Ranked variants of a minibinder against a LON peptidase substrate-binding domain-containing protein

The starting design is a 65-residue, three-helix minibinder that rests mainly by its first two helices on the target, a LON peptidase substrate-binding domain-containing protein (possibly a single domain of it). Nothing here has been assayed: all structures and effects on binding are computed.

Target sequence: MSVRLPLFPLNTVLFPHMPAGLHIFEERYREMIRDCQAQGTSFGIIGIREGLEVGRAAFPFSVGTLAQIHELEALDDGRYDLVVAGASRFRVESLSLSRSYLVGSIRYLQDTRGDEAAIPDLAHRAARAFTEYRAALRNLADETGAEEDEAGLPDDPELLSYLIAASLNVEVNRRQELLEEDSVSGRLRKCLQALRRESVFLTQMLARRDHNIVPVSLN

Starting design: MIVEFRSNGEDDDFFYGFALYYLLFKELTGMSPLELYKEFARLYEEGRDKPSAVQIALEAYRKAR

Co-folded model of the target and the binder:
């Protein structure tokens, strides 16, 4: 069953269960927010690749995430600050340009568990790998002495997979691949692969720093 | 058509740093979602010489515990 949904294109990916803070300043998106408030409805966030020149539509990805408004403040000049939370993923089937903002005909996607028997081990390994990745990042940034607190990680494997996906410093195309993965087990495997790849890179950077002169700028 | 959505910081960096900050602090404090957003925006500006917004969030959490 397809439904019509206002779409907010961004140069990033919103994952299910993850919050985001948004500052709405363009008139077309202020209109979108007013419409959502008047109807008691939400909007979808879709990622975009580098678009065409000014005056042409951007090329959005086909899968996005429903953004449920948790809190909204209308500013004196008609801008908005809002906090949203990612809900269901959706696939865009067609786009309408009849409004000042994009409206999609969309179908909601359902997450699956995938290989259920593998999930507990995958989640445990992903949580460990993520903690080690975070520790390596802190070491590279010369913030030593504090042990990462694994107690801050969710027990729910689905939520864990999205938290890791949201925390990886990877290109938007890679984040989109994680969003498009329907299964918890598949997403955890992809998270593990990405964490291992990034950890190898960080380890090589740390070894180079230890044996070479530290660069003048770390930016 | 490219839409800027960041309020006060790096696109992806702020976005994901706030997500972590919110998840850590929503149960720890009685602050509303917007109060958390405004507070993190302030911390992000103060700590802009830190390597990432996620590290800003983790440091704030460590201090609050």
């Amino acid at each position: 069953m397809s439904v019509r949904l206002p779409l907010f294109p961004l140069n990033t990916v919103l994952f299910p269960h993850m919050p985001a803070g948004l500052h709405i300043f363009e008139e077309r998106y202020r209109e979108m927010i007013r419409d959502c408030q008047a109807q008691g409805t939400s909007f979808g966030i879709i990622g975009i690749r580098e678009g065409l020149e000014v005056g042409r539509a951007a090329f959005p990805f086909s899968v996005g995430t429903l953004a449920q408004i948790h809190e909204l403040e209308a500013l004196d000049d008609g801008r908005y600050d809002l906090v949203v939370a990612g809900a269901s993923r959706f696939r865009v089937e067609s786009l309408s340009l009849s409004r000042s903002y994009l409206v999609g005909s969309i179908r909601y996607l359902q997450d699956t568990r995938g290989d259920e028997a593998a999930i507990p081990d995958l989640a445990h390994r992903a949580a460990r790998a993520f903690t080690e990745y975070r520790a390596a990042l802190r070491n590279l940034a010369d913030e030593t002495g504090a042990e990462e607190d694994e107690a801050g990680l969710p027990d729910d494997p689905e939520l864990l997979s999205y938290l890791i996906a949201a925390s990886l410093n990877v290109e938007v195309n890679r984040r989109q691949e994680l969003l498009e993965e329907d299964s918890v087990s598949g997403r955890l495997r992809k998270c593990l692969q990405a964490l291992r790849r990034e950890s190898v890179f960080l380890t090589q950077m740390l070894a180079r720093r230890d044996h070479n002169i530290v660069p003048v700028s770390l930016n | 058509m490219i839409v800027e959505f960041r309020s006060n910081g790096e696109d992806d960096d702020f976005f994901y740093g706030f997500a972590l900050y919110y998840l850590l602090f929503k149960e720890l404090t009685g602050m509303s979602p917007l109060e958390l957003y405004k507070e993190f925006a302030r911390l992000y500006e103060e700590g802009r010489d830190k390597p990432s917004a996620v590290q800003i969030a983790l440091e704030a959490y460590r201090k609050a515990r």

In binder helix 1, Phe15, Phe18 and Tyr22 lie along the target strand bearing Pro19, Ala20 and Gly21. In helix 2, Pro33, Leu34 and Tyr37 cover the target strands around Glu71 and Val83. Each step alters the parent sequence, meaning the best design so far, and is compared with it. All changes are in the binder.

Step 1. In silico, the affinity of the Pro33→Lys variant declines relative to the parent sequence. Pro33, at the start of helix 2, sits against target Glu71 and Val83. The variant cannot be placed reliably, so its contacts are unknown, but a compact ring may suit this site better than a long, flexible chain. Proline stays.

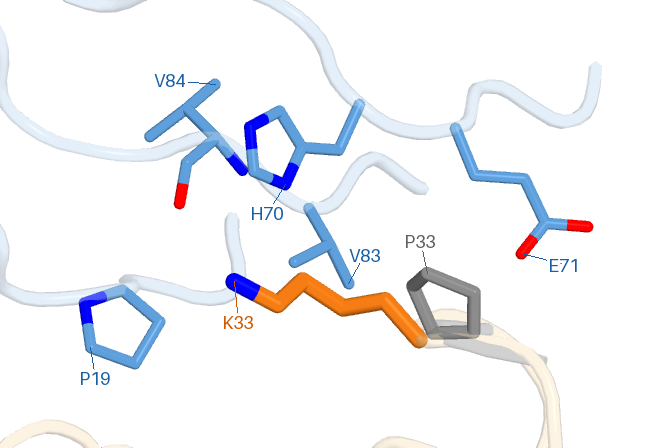
Pro33→Lys laid onto the parent's pose near target Glu71 and Val83, with the old side chain gray, the new one orange and target residues blue. Here and below, any dashes link polar atoms that lie close in one sampled model; the text follows the consensus of the predictions, so the two can differ.

Step 2. With Phe15→Gln, predicted binding goes up. Phe15 touches target Thr12, Leu14 and Ala20; glutamine gives up Leu14 but hydrogen-bonds to the backbone of target Gly21, suggesting that this strand favors a polar partner. The binder also shifts, and its Asp12 gains a salt bridge to target Arg175. The change is carried forward.

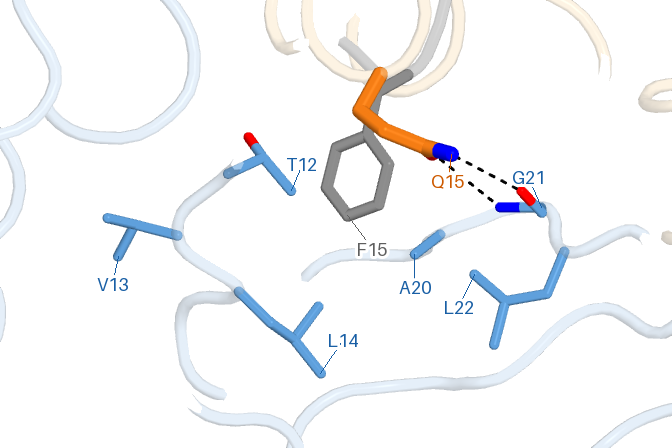
Phe15→Gln with target Thr12, Leu14, Ala20 and Gly21.

Step 3. For Tyr16→Arg, the model gives improved binding. In the parent, this helix 1 tyrosine hydrogen-bonds to target Arg175 and to the backbone of target Asn169 and Val170. Arginine hydrogen-bonds to Asn169 but brings its positive charge close to that of Arg175, so the contacts do not readily explain the gain. Arg16 is kept.

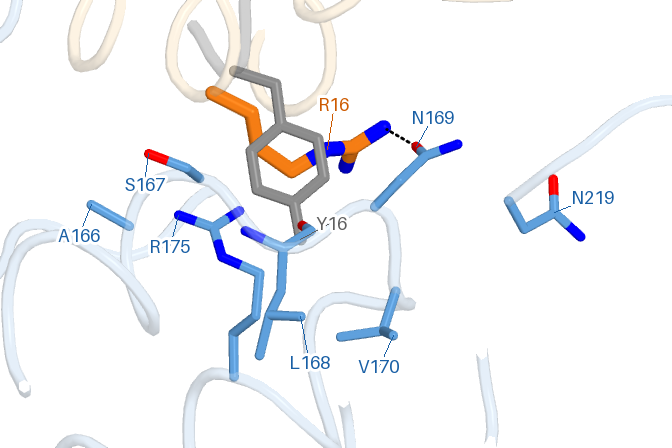
Tyr16→Arg with target Asn169, Val170 and Arg175.

Step 4. Asp11→Glu merits a look, because it is predicted to improve binding. Asp11, in helix 1, only grazes the target, whereas glutamate rests against target Leu10, probably because its extra methylene lends it reach. The pose adjusts, and binder Asn8 gains a hydrogen bond to target Asn11. Glu11 joins the parent sequence.

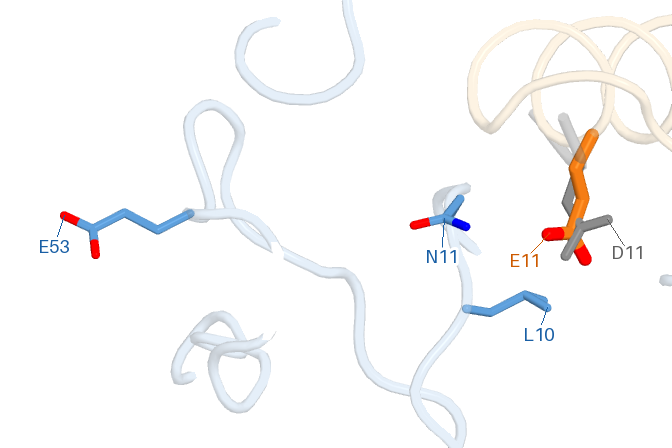
Asp11→Glu with target Leu10 and Asn11.

Step 5. For Arg62→Glu, the computed verdict on binding is neutral. Reversing this helix 3 charge trades a salt bridge with target Glu143 for one with target Arg138, while a shift in pose makes and breaks contacts elsewhere. The patch offers both charges, which may be why either residue serves. Arg62 remains.

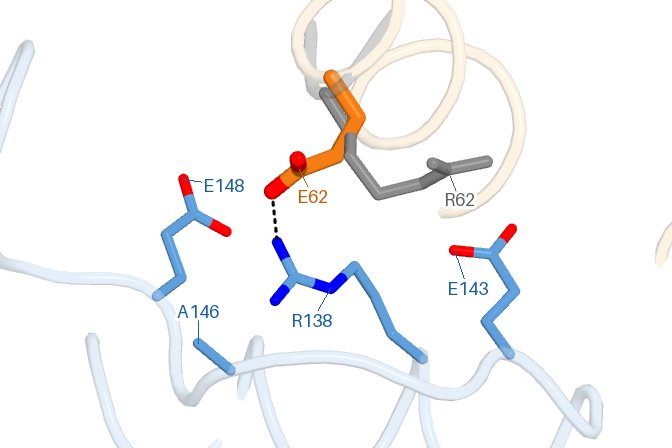
Arg62→Glu with target Arg138 and Glu143.

Step 6. If Phe18→Glu is made, binding is expected to be far poorer. From helix 1, Phe18 covers target Pro19, Ala20, Gly21 and Val83. No dependable pose emerges for the variant; the likely cost is replacing an aromatic ring with a charge on a nonpolar patch. The change is dropped.

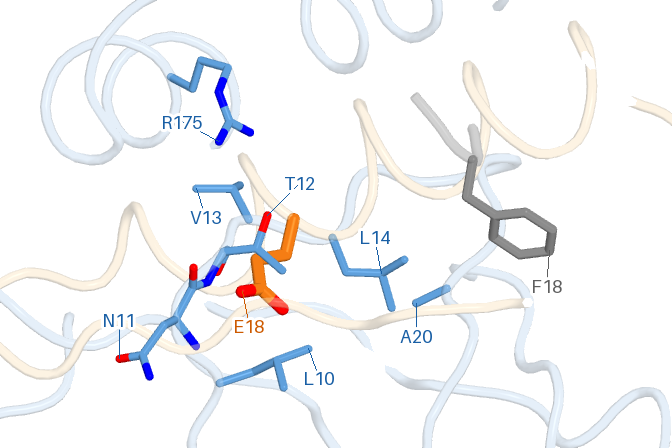
Phe18→Glu laid onto the parent's pose, with target Thr12, Leu14 and Ala20.

Step 7. The modelled affinity of the Tyr22→Asp variant falls far below that of the parent sequence. Both side chains reach target Pro19 from helix 1, but the binder moves and its Ser32 loses a hydrogen bond to target Glu71. A small carboxylate is presumably a poor substitute for an aromatic face against proline. Tyr22 is retained.

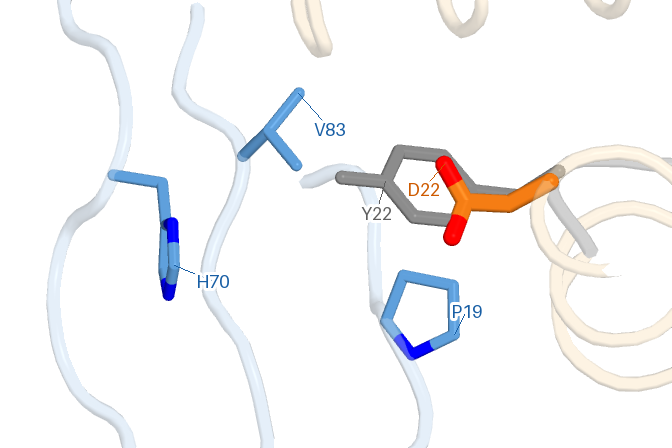
Tyr22→Asp with target Pro19, His70 and Val83.

Step 8. With Gln15→Met, computed binding goes down sharply. Methionine still touches target Thr12 but loses target Ala20 and the hydrogen bond to the target's Gly21 backbone. Since the two side chains are similar in size, the amide appears to be what matters. Gln15 stays.

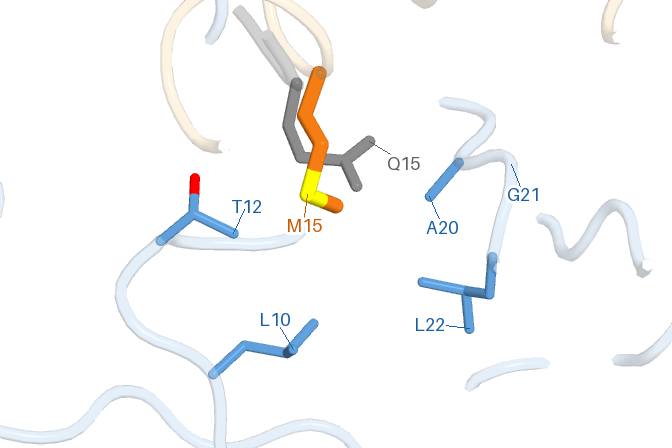
Gln15→Met with target Thr12, Ala20 and Gly21.

Step 9. The prediction for Gln15→Tyr is impaired binding. Tyrosine lies against target Leu10, Thr12 and Leu22 but, like phenylalanine and methionine, lacks glutamine's bond to target Gly21. The added nonpolar contact seems not to compensate, and the parent sequence stands.

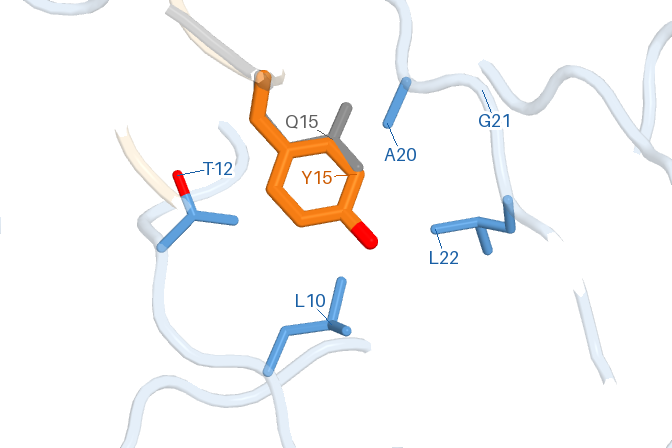
Gln15→Tyr with target Leu10, Thr12, Gly21 and Leu22.

Step 10. Pro33→Tyr with Leu58→Phe merits a look, because the pair greatly impairs predicted binding. Tyr33 keeps proline's partners and adds target His70 and a backbone hydrogen bond to target Glu71. In helix 3, Leu58 spans target Arg134, Leu137 and Arg138, whereas phenylalanine meets only Arg134; binder Arg62 also loses its salt bridge. The loss cannot be assigned to either change alone, and neither is kept.

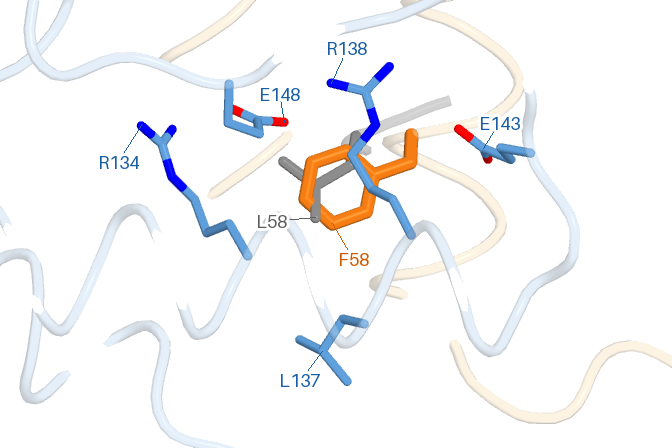
Leu58→Phe with target Arg134, Leu137 and Arg138.

Step 11. For Lys38→Tyr, the modelled effect on binding is neutral. The salt bridge from helix 2 to target Glu73 gives way to hydrogen bonds with target Glu73 and Asp81, apparently an even exchange on this acidic surface. Lys38 remains.

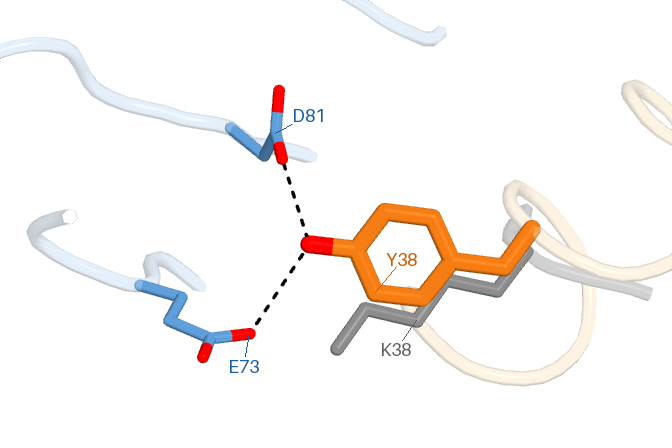
Lys38→Tyr with target Glu73 and Asp81.

Step 12. If Gln15→Thr and Pro33→Arg are made together, binding is predicted to be much poorer. The variant's placement is too uncertain to give contacts. Threonine may be too short to reach target Gly21, and arginine may share lysine's drawback at position 33, but their effects cannot be separated. Both are discarded.

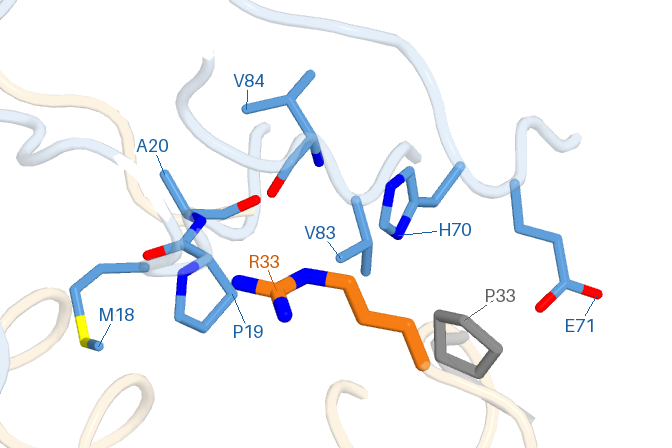
Pro33→Arg laid onto the parent's pose, with target His70, Glu71 and Val83.

Step 13. In silico, the affinity of the Tyr22→Arg variant declines steeply from that of the parent sequence. Arginine still meets target Pro19, but binder Pro33 parts from target Glu71, and binder Asn8 from target Asn11. With either charge disfavored here, the aromatic ring looks important. Tyr22 stays.

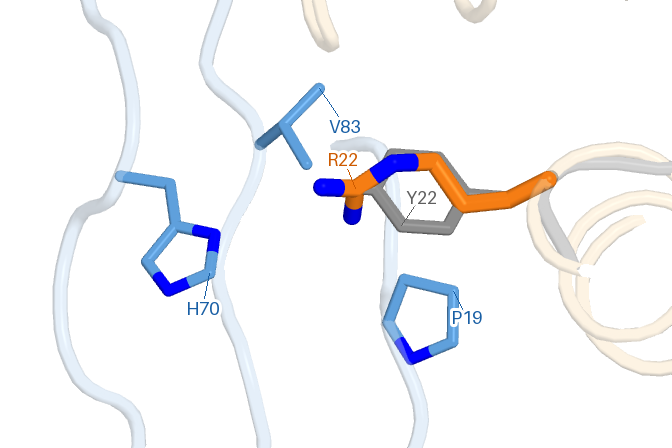
Tyr22→Arg with target Pro19, His70 and Val83.

Step 14. With Asp12→Asn, predicted binding holds steady. This helix 1 residue keeps its hydrogen bond to target Thr12, exchanges its salt bridge with target Arg175 for a hydrogen bond, and adds bonds to the backbone of target Asn11 and Val170. These plausibly offset the lost charge pairing. Asp12 is retained.

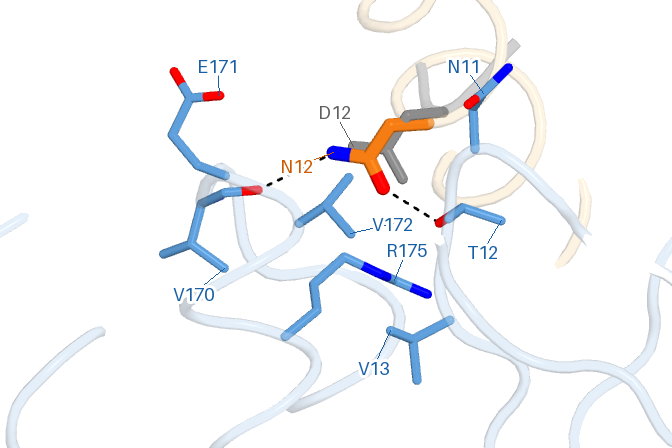
Asp12→Asn with target Asn11, Thr12, Val170 and Arg175.

Step 15. For Leu23→Tyr with Pro51→Leu, the model gives improved binding. Leu23, in helix 1, touches only target Leu163; tyrosine also reaches target Pro154 and hydrogen-bonds to the backbone of target Gly152. Loop residue Pro51 has no consistent partner, whereas leucine meets target Ala141. Binder Tyr37 also gains hydrogen bonds to the backbone of target Gly21 and Leu22. Either change or both could be responsible, and both are carried forward.

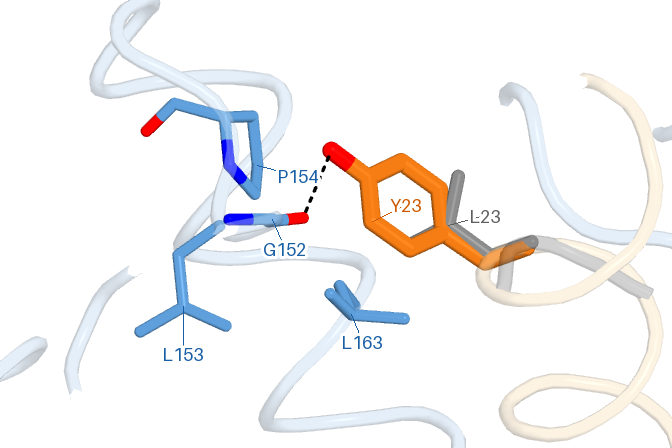
Leu23→Tyr with target Gly152, Pro154 and Leu163.

The best design overall is that of step 15, combining Asp11→Glu, Phe15→Gln, Tyr16→Arg, Leu23→Tyr and Pro51→Leu. Its predicted binding is far better than that of the starting design, and its interface is modelled with confidence.

Final design: MIVEFRSNGEEDDFQRGFALYYYLFKELTGMSPLELYKEFARLYEEGRDKLSAVQIALEAYRKAR

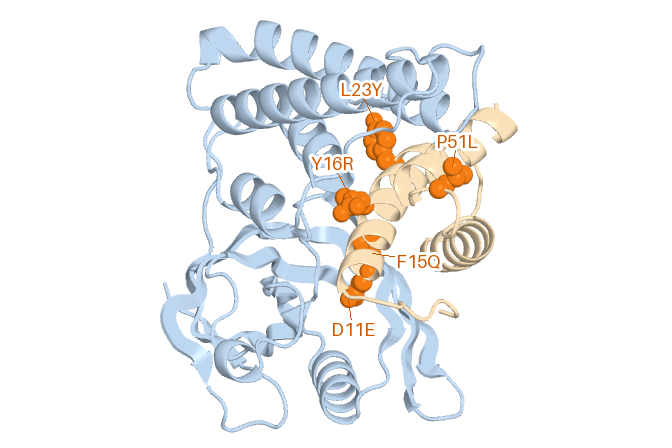
The final complex, with the target pale blue, the binder pale orange and side chains that differ from the start as orange spheres.

The predictions favor a binder with aromatic rings at positions 18 and 22, over the nonpolar patch around target Pro19, and glutamine at 15 to bond with the target's Gly21 backbone. They favor proline at 33, with Leu34 and Tyr37, neither of them varied, covering the nearby target strands. Around this core they prefer glutamate at 11, arginine at 16 and, tested only together, tyrosine at 23 and leucine at 51. Binder positions 12, 38 and 62 tolerate the alternatives tried, each of which keeps a polar link to the target. The predictions argue against charged replacements at 18, 22 or 33, and against hydrophobic or aromatic side chains at 15 that forfeit the backbone hydrogen bond.